# Side-chain swaps in a nanobody against KstR2

The target was the HTH-type transcriptional repressor KstR2 from Bacteroidota.

Target sequence: MEFNDKQIDILLAAERLFATKGFDGTSVRDIANEANVNVAMINYYFGSKDKLLDTFFEWRVPDFMINVDELDLVGSAVNKIDVMVDRYVKSMNSHRKLYRVIAIESTLKQRMLISDAFKRLKMHNLEVIASIINTGIAEGVFKSGHDPVLIHSMMMGTFMNFQMNQVFLQDQLGIADDDGYGRYIETTLTEFIQKTIKALLTYEK

Starting nanobody, numbered sequentially along the chain: QLQLVESGGGLVQAGGSMRLSCAASRNVINILVGWHRQAPGKQRELVAKIIYELAQEADSVKGRFTISRDNTKNTVYLQMNSLKVEDTAVYYCAANDWATIKEYWGQGTQVTVSS

All structures and effects on binding described here came from computation rather than measurement.

1. The swap K49->T, in the nanobody's CDR2, was expected to reduce affinity relative to the starting design. It replaced a long, positively charged side chain with a short, neutral one. Neither design could be placed reliably on the target, so no particular contact could be blamed. The start remained the incumbent, the best design so far.

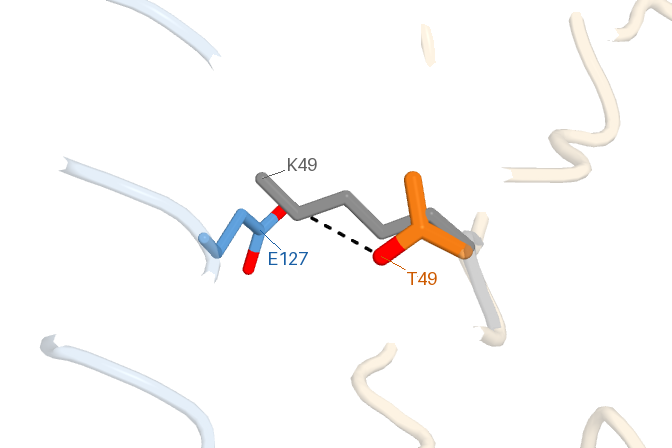
K49->T near target E127, with the binders superimposed, the old side chain in gray, the new one in orange and the target in blue. Each close-up shows one of several predicted models, with close polar atoms joined by dashes; some don't hold up in repeat predictions, and the text doesn't count them.

2. In CDR1, L32->F also lowered predicted affinity. Phenylalanine kept the position hydrophobic while adding a bulky, rigid ring. With the binding geometry still uncertain, the cause was unclear, and leucine was retained.

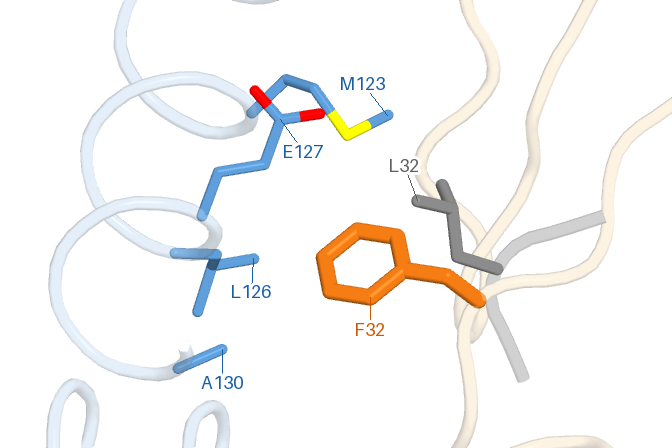
L32->F beside target M123, L126, E127 and A130.

3. A reduction in affinity was expected from L54->E in CDR2. Glutamate is much more costly to bury than leucine, but the models were too uncertain to show whether that mattered here. The incumbent was unchanged.

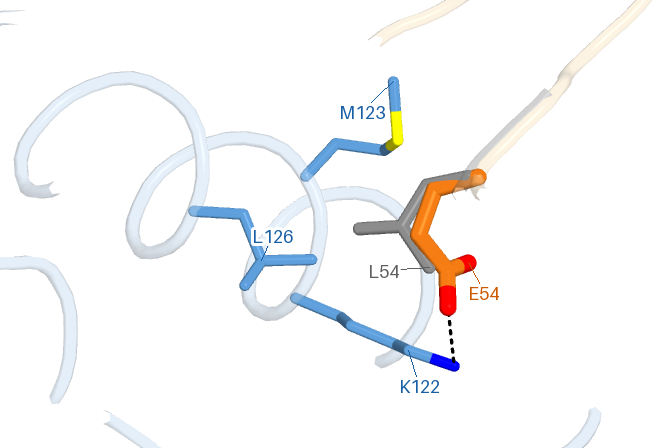
L54->E in superimposed binders, with target K122, M123 and L126.

4. This variant combined Y52->F in CDR2 with A99->S in CDR3, and was expected to reduce affinity. One swap removed a hydroxyl group and the other added one. Their effects could not be separated, nor was there a dependable complex to inspect, and both were dropped.

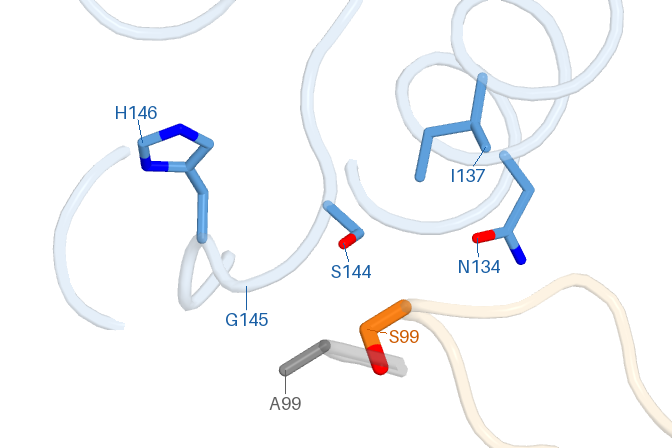
A99->S with target N134, I137, S144, G145 and H146.

5. With K49->L in CDR2, predicted affinity fell. Leucine preserved some of lysine's hydrocarbon character but none of its charge. The nanobody still had no well-defined position on the target to explain the loss, and the start stayed the incumbent.

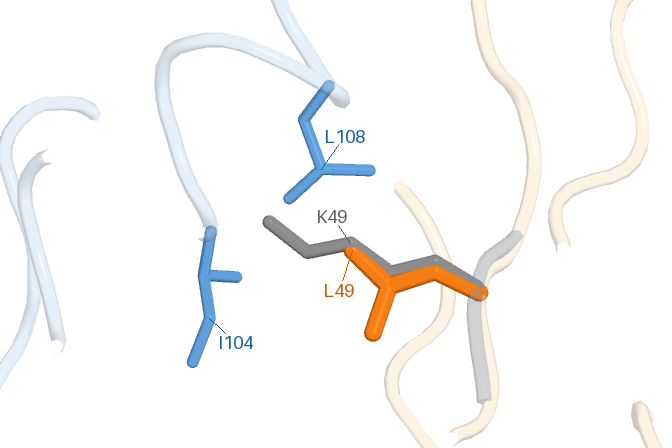
K49->L in superimposed binders, with target I104 and L108.

6. The CDR3 swap A99->Q was expected to enhance affinity. The nanobody now adopted a credible binding mode, in which Q99 lay against the target loop of G145, H146 and D147 and formed a backbone-to-backbone hydrogen bond with G145. Alanine has the same backbone groups, so the benefit probably came from the longer side chain resting on the loop and helping to align the two main chains. This variant became the incumbent.

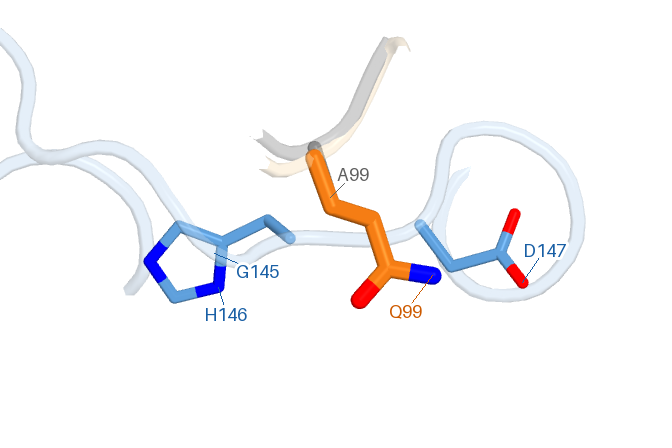
A99->Q beside target G145, H146 and D147.

7. Introducing L54->W into CDR2 was expected to reduce affinity sharply. In the incumbent, L54 sat against K122 and M123 on a target helix, where the lysine's hydrocarbon stem and the methionine offered a nonpolar surface. With tryptophan, the complex was no longer predicted reliably, perhaps because the large ring did not fit that surface. Leucine stayed.

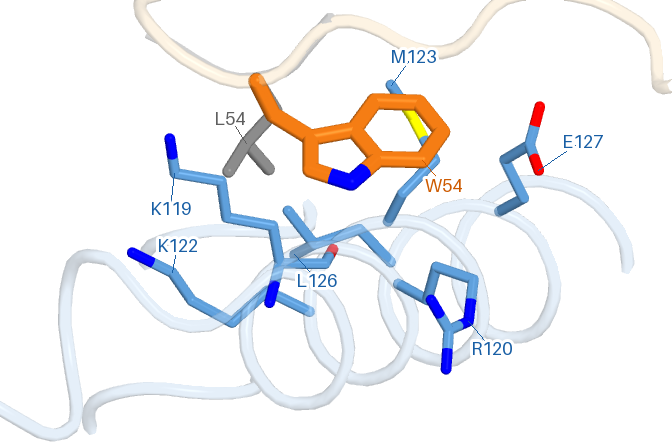
L54->W in superimposed binders, with target K119, R120, K122, M123, L126 and E127.

8. Together, L54->V in CDR2 and I101->L in CDR3 brought a large drop in expected affinity. The incumbent's L54 touched target K122 and M123, and its I101 touched target N134 and I137, whereas the variant had no trustworthy placement. Valine shortened one side chain and leucine moved the branch point of the other. Either could have been responsible, although both looked conservative, and neither was kept.

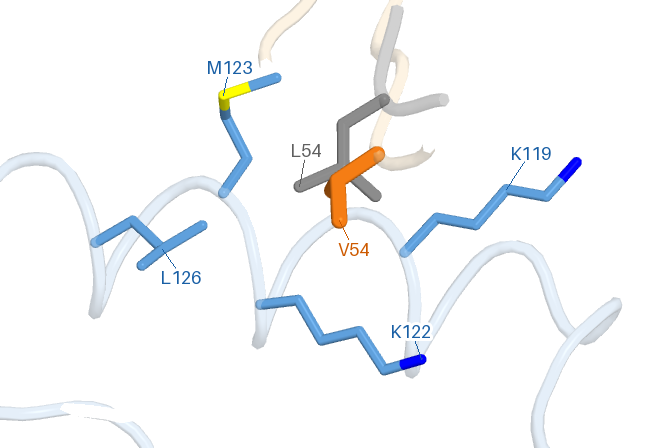
L54->V with target K119, K122, M123 and L126.

9. Enhanced affinity was predicted for I101->G in CDR3. Isoleucine's packing against target N134 and I137 gave way to a hydrogen bond from the glycine backbone to N134. Removing the side chain plausibly gave the loop the room or flexibility to bring its main chain up to the asparagine's amide. G101 joined Q99 in the incumbent.

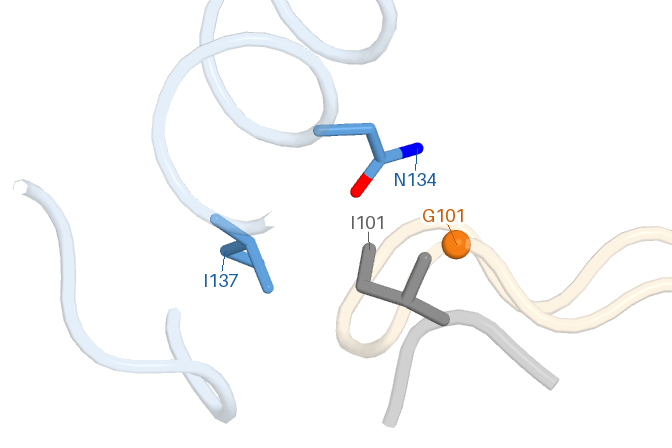
I101->G beside target N134 and I137.

10. The variant carrying I51->Y in CDR2 was expected to enhance affinity. Isoleucine had reached only target M123. Tyrosine kept that contact, extended to target L126 and V149, and hydrogen-bonded to target D147, against which the neighboring binder residue Y52 now also packed. A ring tipped with a hydroxyl seemed well suited to a hydrophobic patch with an acidic edge, and Y51 was carried forward.

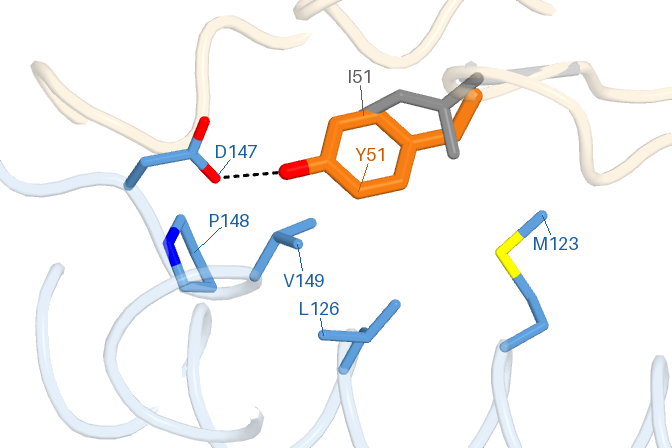
I51->Y with target M123, L126, D147, P148 and V149.

11. Pairing Q56->L in CDR2 with W98->F in CDR3 raised predicted affinity. L56 retained glutamine's contacts with target R120 and M123 and added K119, presumably by lying along the nonpolar stems of the basic residues. F98 stayed against target E127, A130 and P148 but gave up tryptophan's contact with L126. Elsewhere, binder L32 gained contact with target E127. Neither swap was tested alone, so the credit belonged to the pair, and both entered the incumbent.

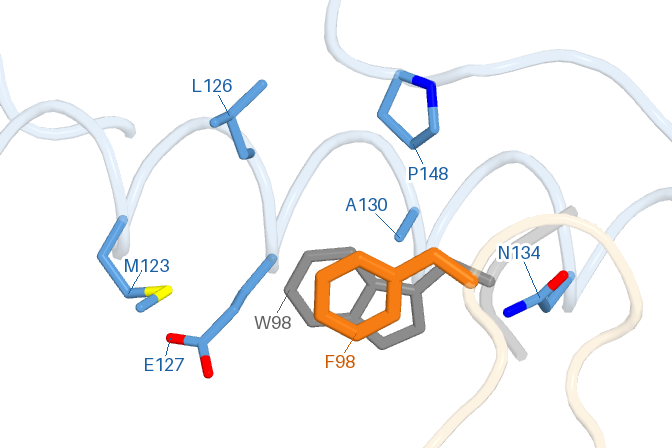
W98->F among target M123, L126, E127, A130, N134 and P148.

12. A steep reduction in affinity was expected from L32->I in CDR1. Leucine had packed against target M123 and E127, which isoleucine only grazed. A new hydrogen bond from the backbone of binder F98 to target N134 evidently did not compensate. Since these isomers differ only in branching, and phenylalanine had also fared poorly in variant 2, shape appeared to matter more here than hydrophobicity alone. L32 was retained.

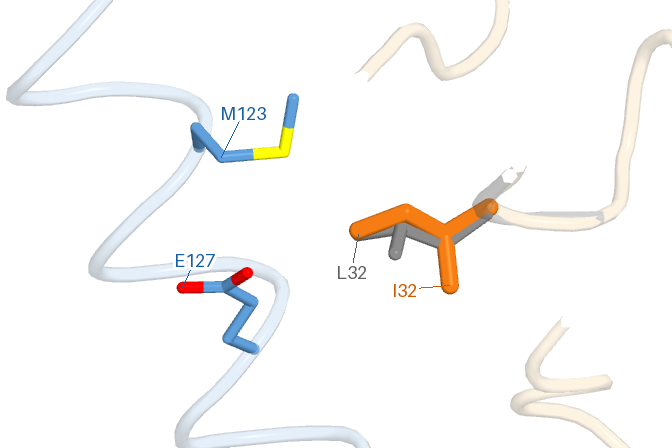
L32->I beside target M123 and E127.

13. The CDR1 swap V33->M was expected to leave affinity essentially unchanged. Neither valine nor methionine made persistent contact with the target. Binder L32 lost its packing against target E127 at no clear cost, which suggested that losing this contact did not by itself explain variant 12. The incumbent kept V33.

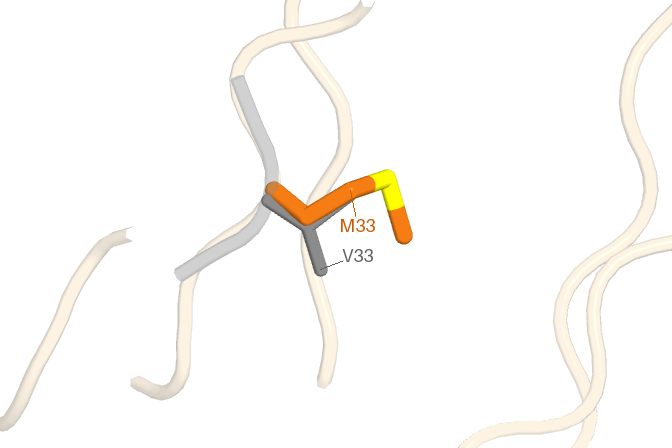
V33->M, with no target residue near enough to be drawn.

14. Tried again in the current incumbent, the CDR2 swap K49->L was expected to reduce affinity greatly. K49 rested on target M123 and formed a salt bridge with target E127, and without it the binding mode became uncertain. Leucine could offer a nonpolar surface to the methionine but no charge to the glutamate. A need for that charge would also fit variants 1 and 5, and lysine was kept.

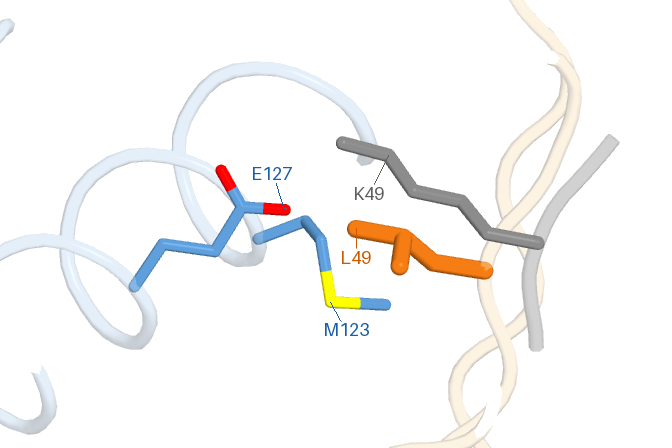
K49->L beside target M123 and E127.

15. Combining K49->W and Y52->L, both in CDR2, caused a large fall in predicted affinity. In the incumbent, K49 paired with target E127, while Y52 hydrogen-bonded to target D147 and lay against D147 and V149. The new side chains could reproduce neither the salt bridge nor the hydroxyl's hydrogen bond, and the variant could not be placed reliably. The loss could not be assigned to either swap alone, and the incumbent stood.

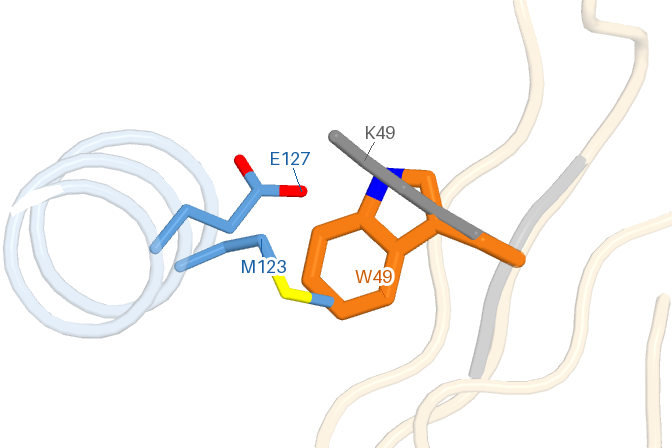
K49->W in superimposed binders, with target M123 and E127.

The best design overall was variant 11, which carried I51->Y, Q56->L, W98->F, A99->Q and I101->G. Its interface was modelled with confidence, and its expected affinity was far above that of the start.

Final sequence: QLQLVESGGGLVQAGGSMRLSCAASRNVINILVGWHRQAPGKQRELVAKIYYELALEADSVKGRFTISRDNTKNTVYLQMNSLKVEDTAVYYCAANDFQTGKEYWGQGTQVTVSS

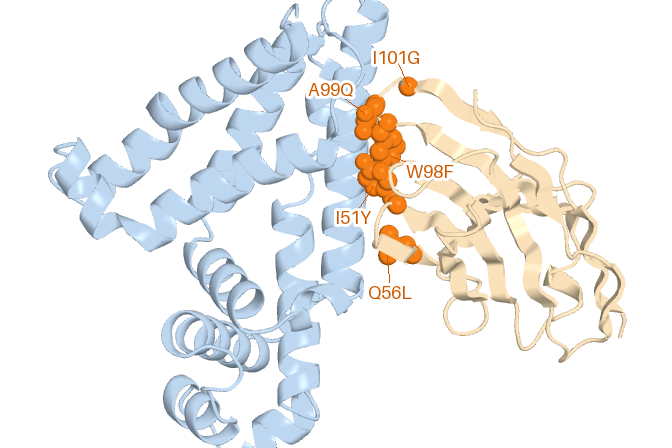
The final complex, with the target in pale blue, the nanobody in pale orange and the side chains that differ from the start as orange spheres.

Against KstR2, the predictions favored a binder that covered the helical surface around target M123 with well-fitted nonpolar side chains: leucines at binder positions 32, 54 and 56, and a tyrosine at 51 that also reached target L126 and V149. They favored polar partners for the nearby acids, with binder K49 pairing with target E127. In the final model, binder Y52 rather than Y51 supplied the hydrogen bond to target D147. The nanobody's framework residue K62 formed a salt bridge with target D116, although it lay near the like charge of target R120 and was never varied.

In CDR3, the preferred residues were glutamine at 99, along the target loop from G145 to D147, and glycine at 101, with its backbone bonded to target N134. Phenylalanine at 98 covered target E127, A130 and P148, but was supported only jointly with binder L56. The predictions argued against removing the positive charge at binder position 49, placing an acid or a bulky ring at 54, or altering the shape of the leucine at 32.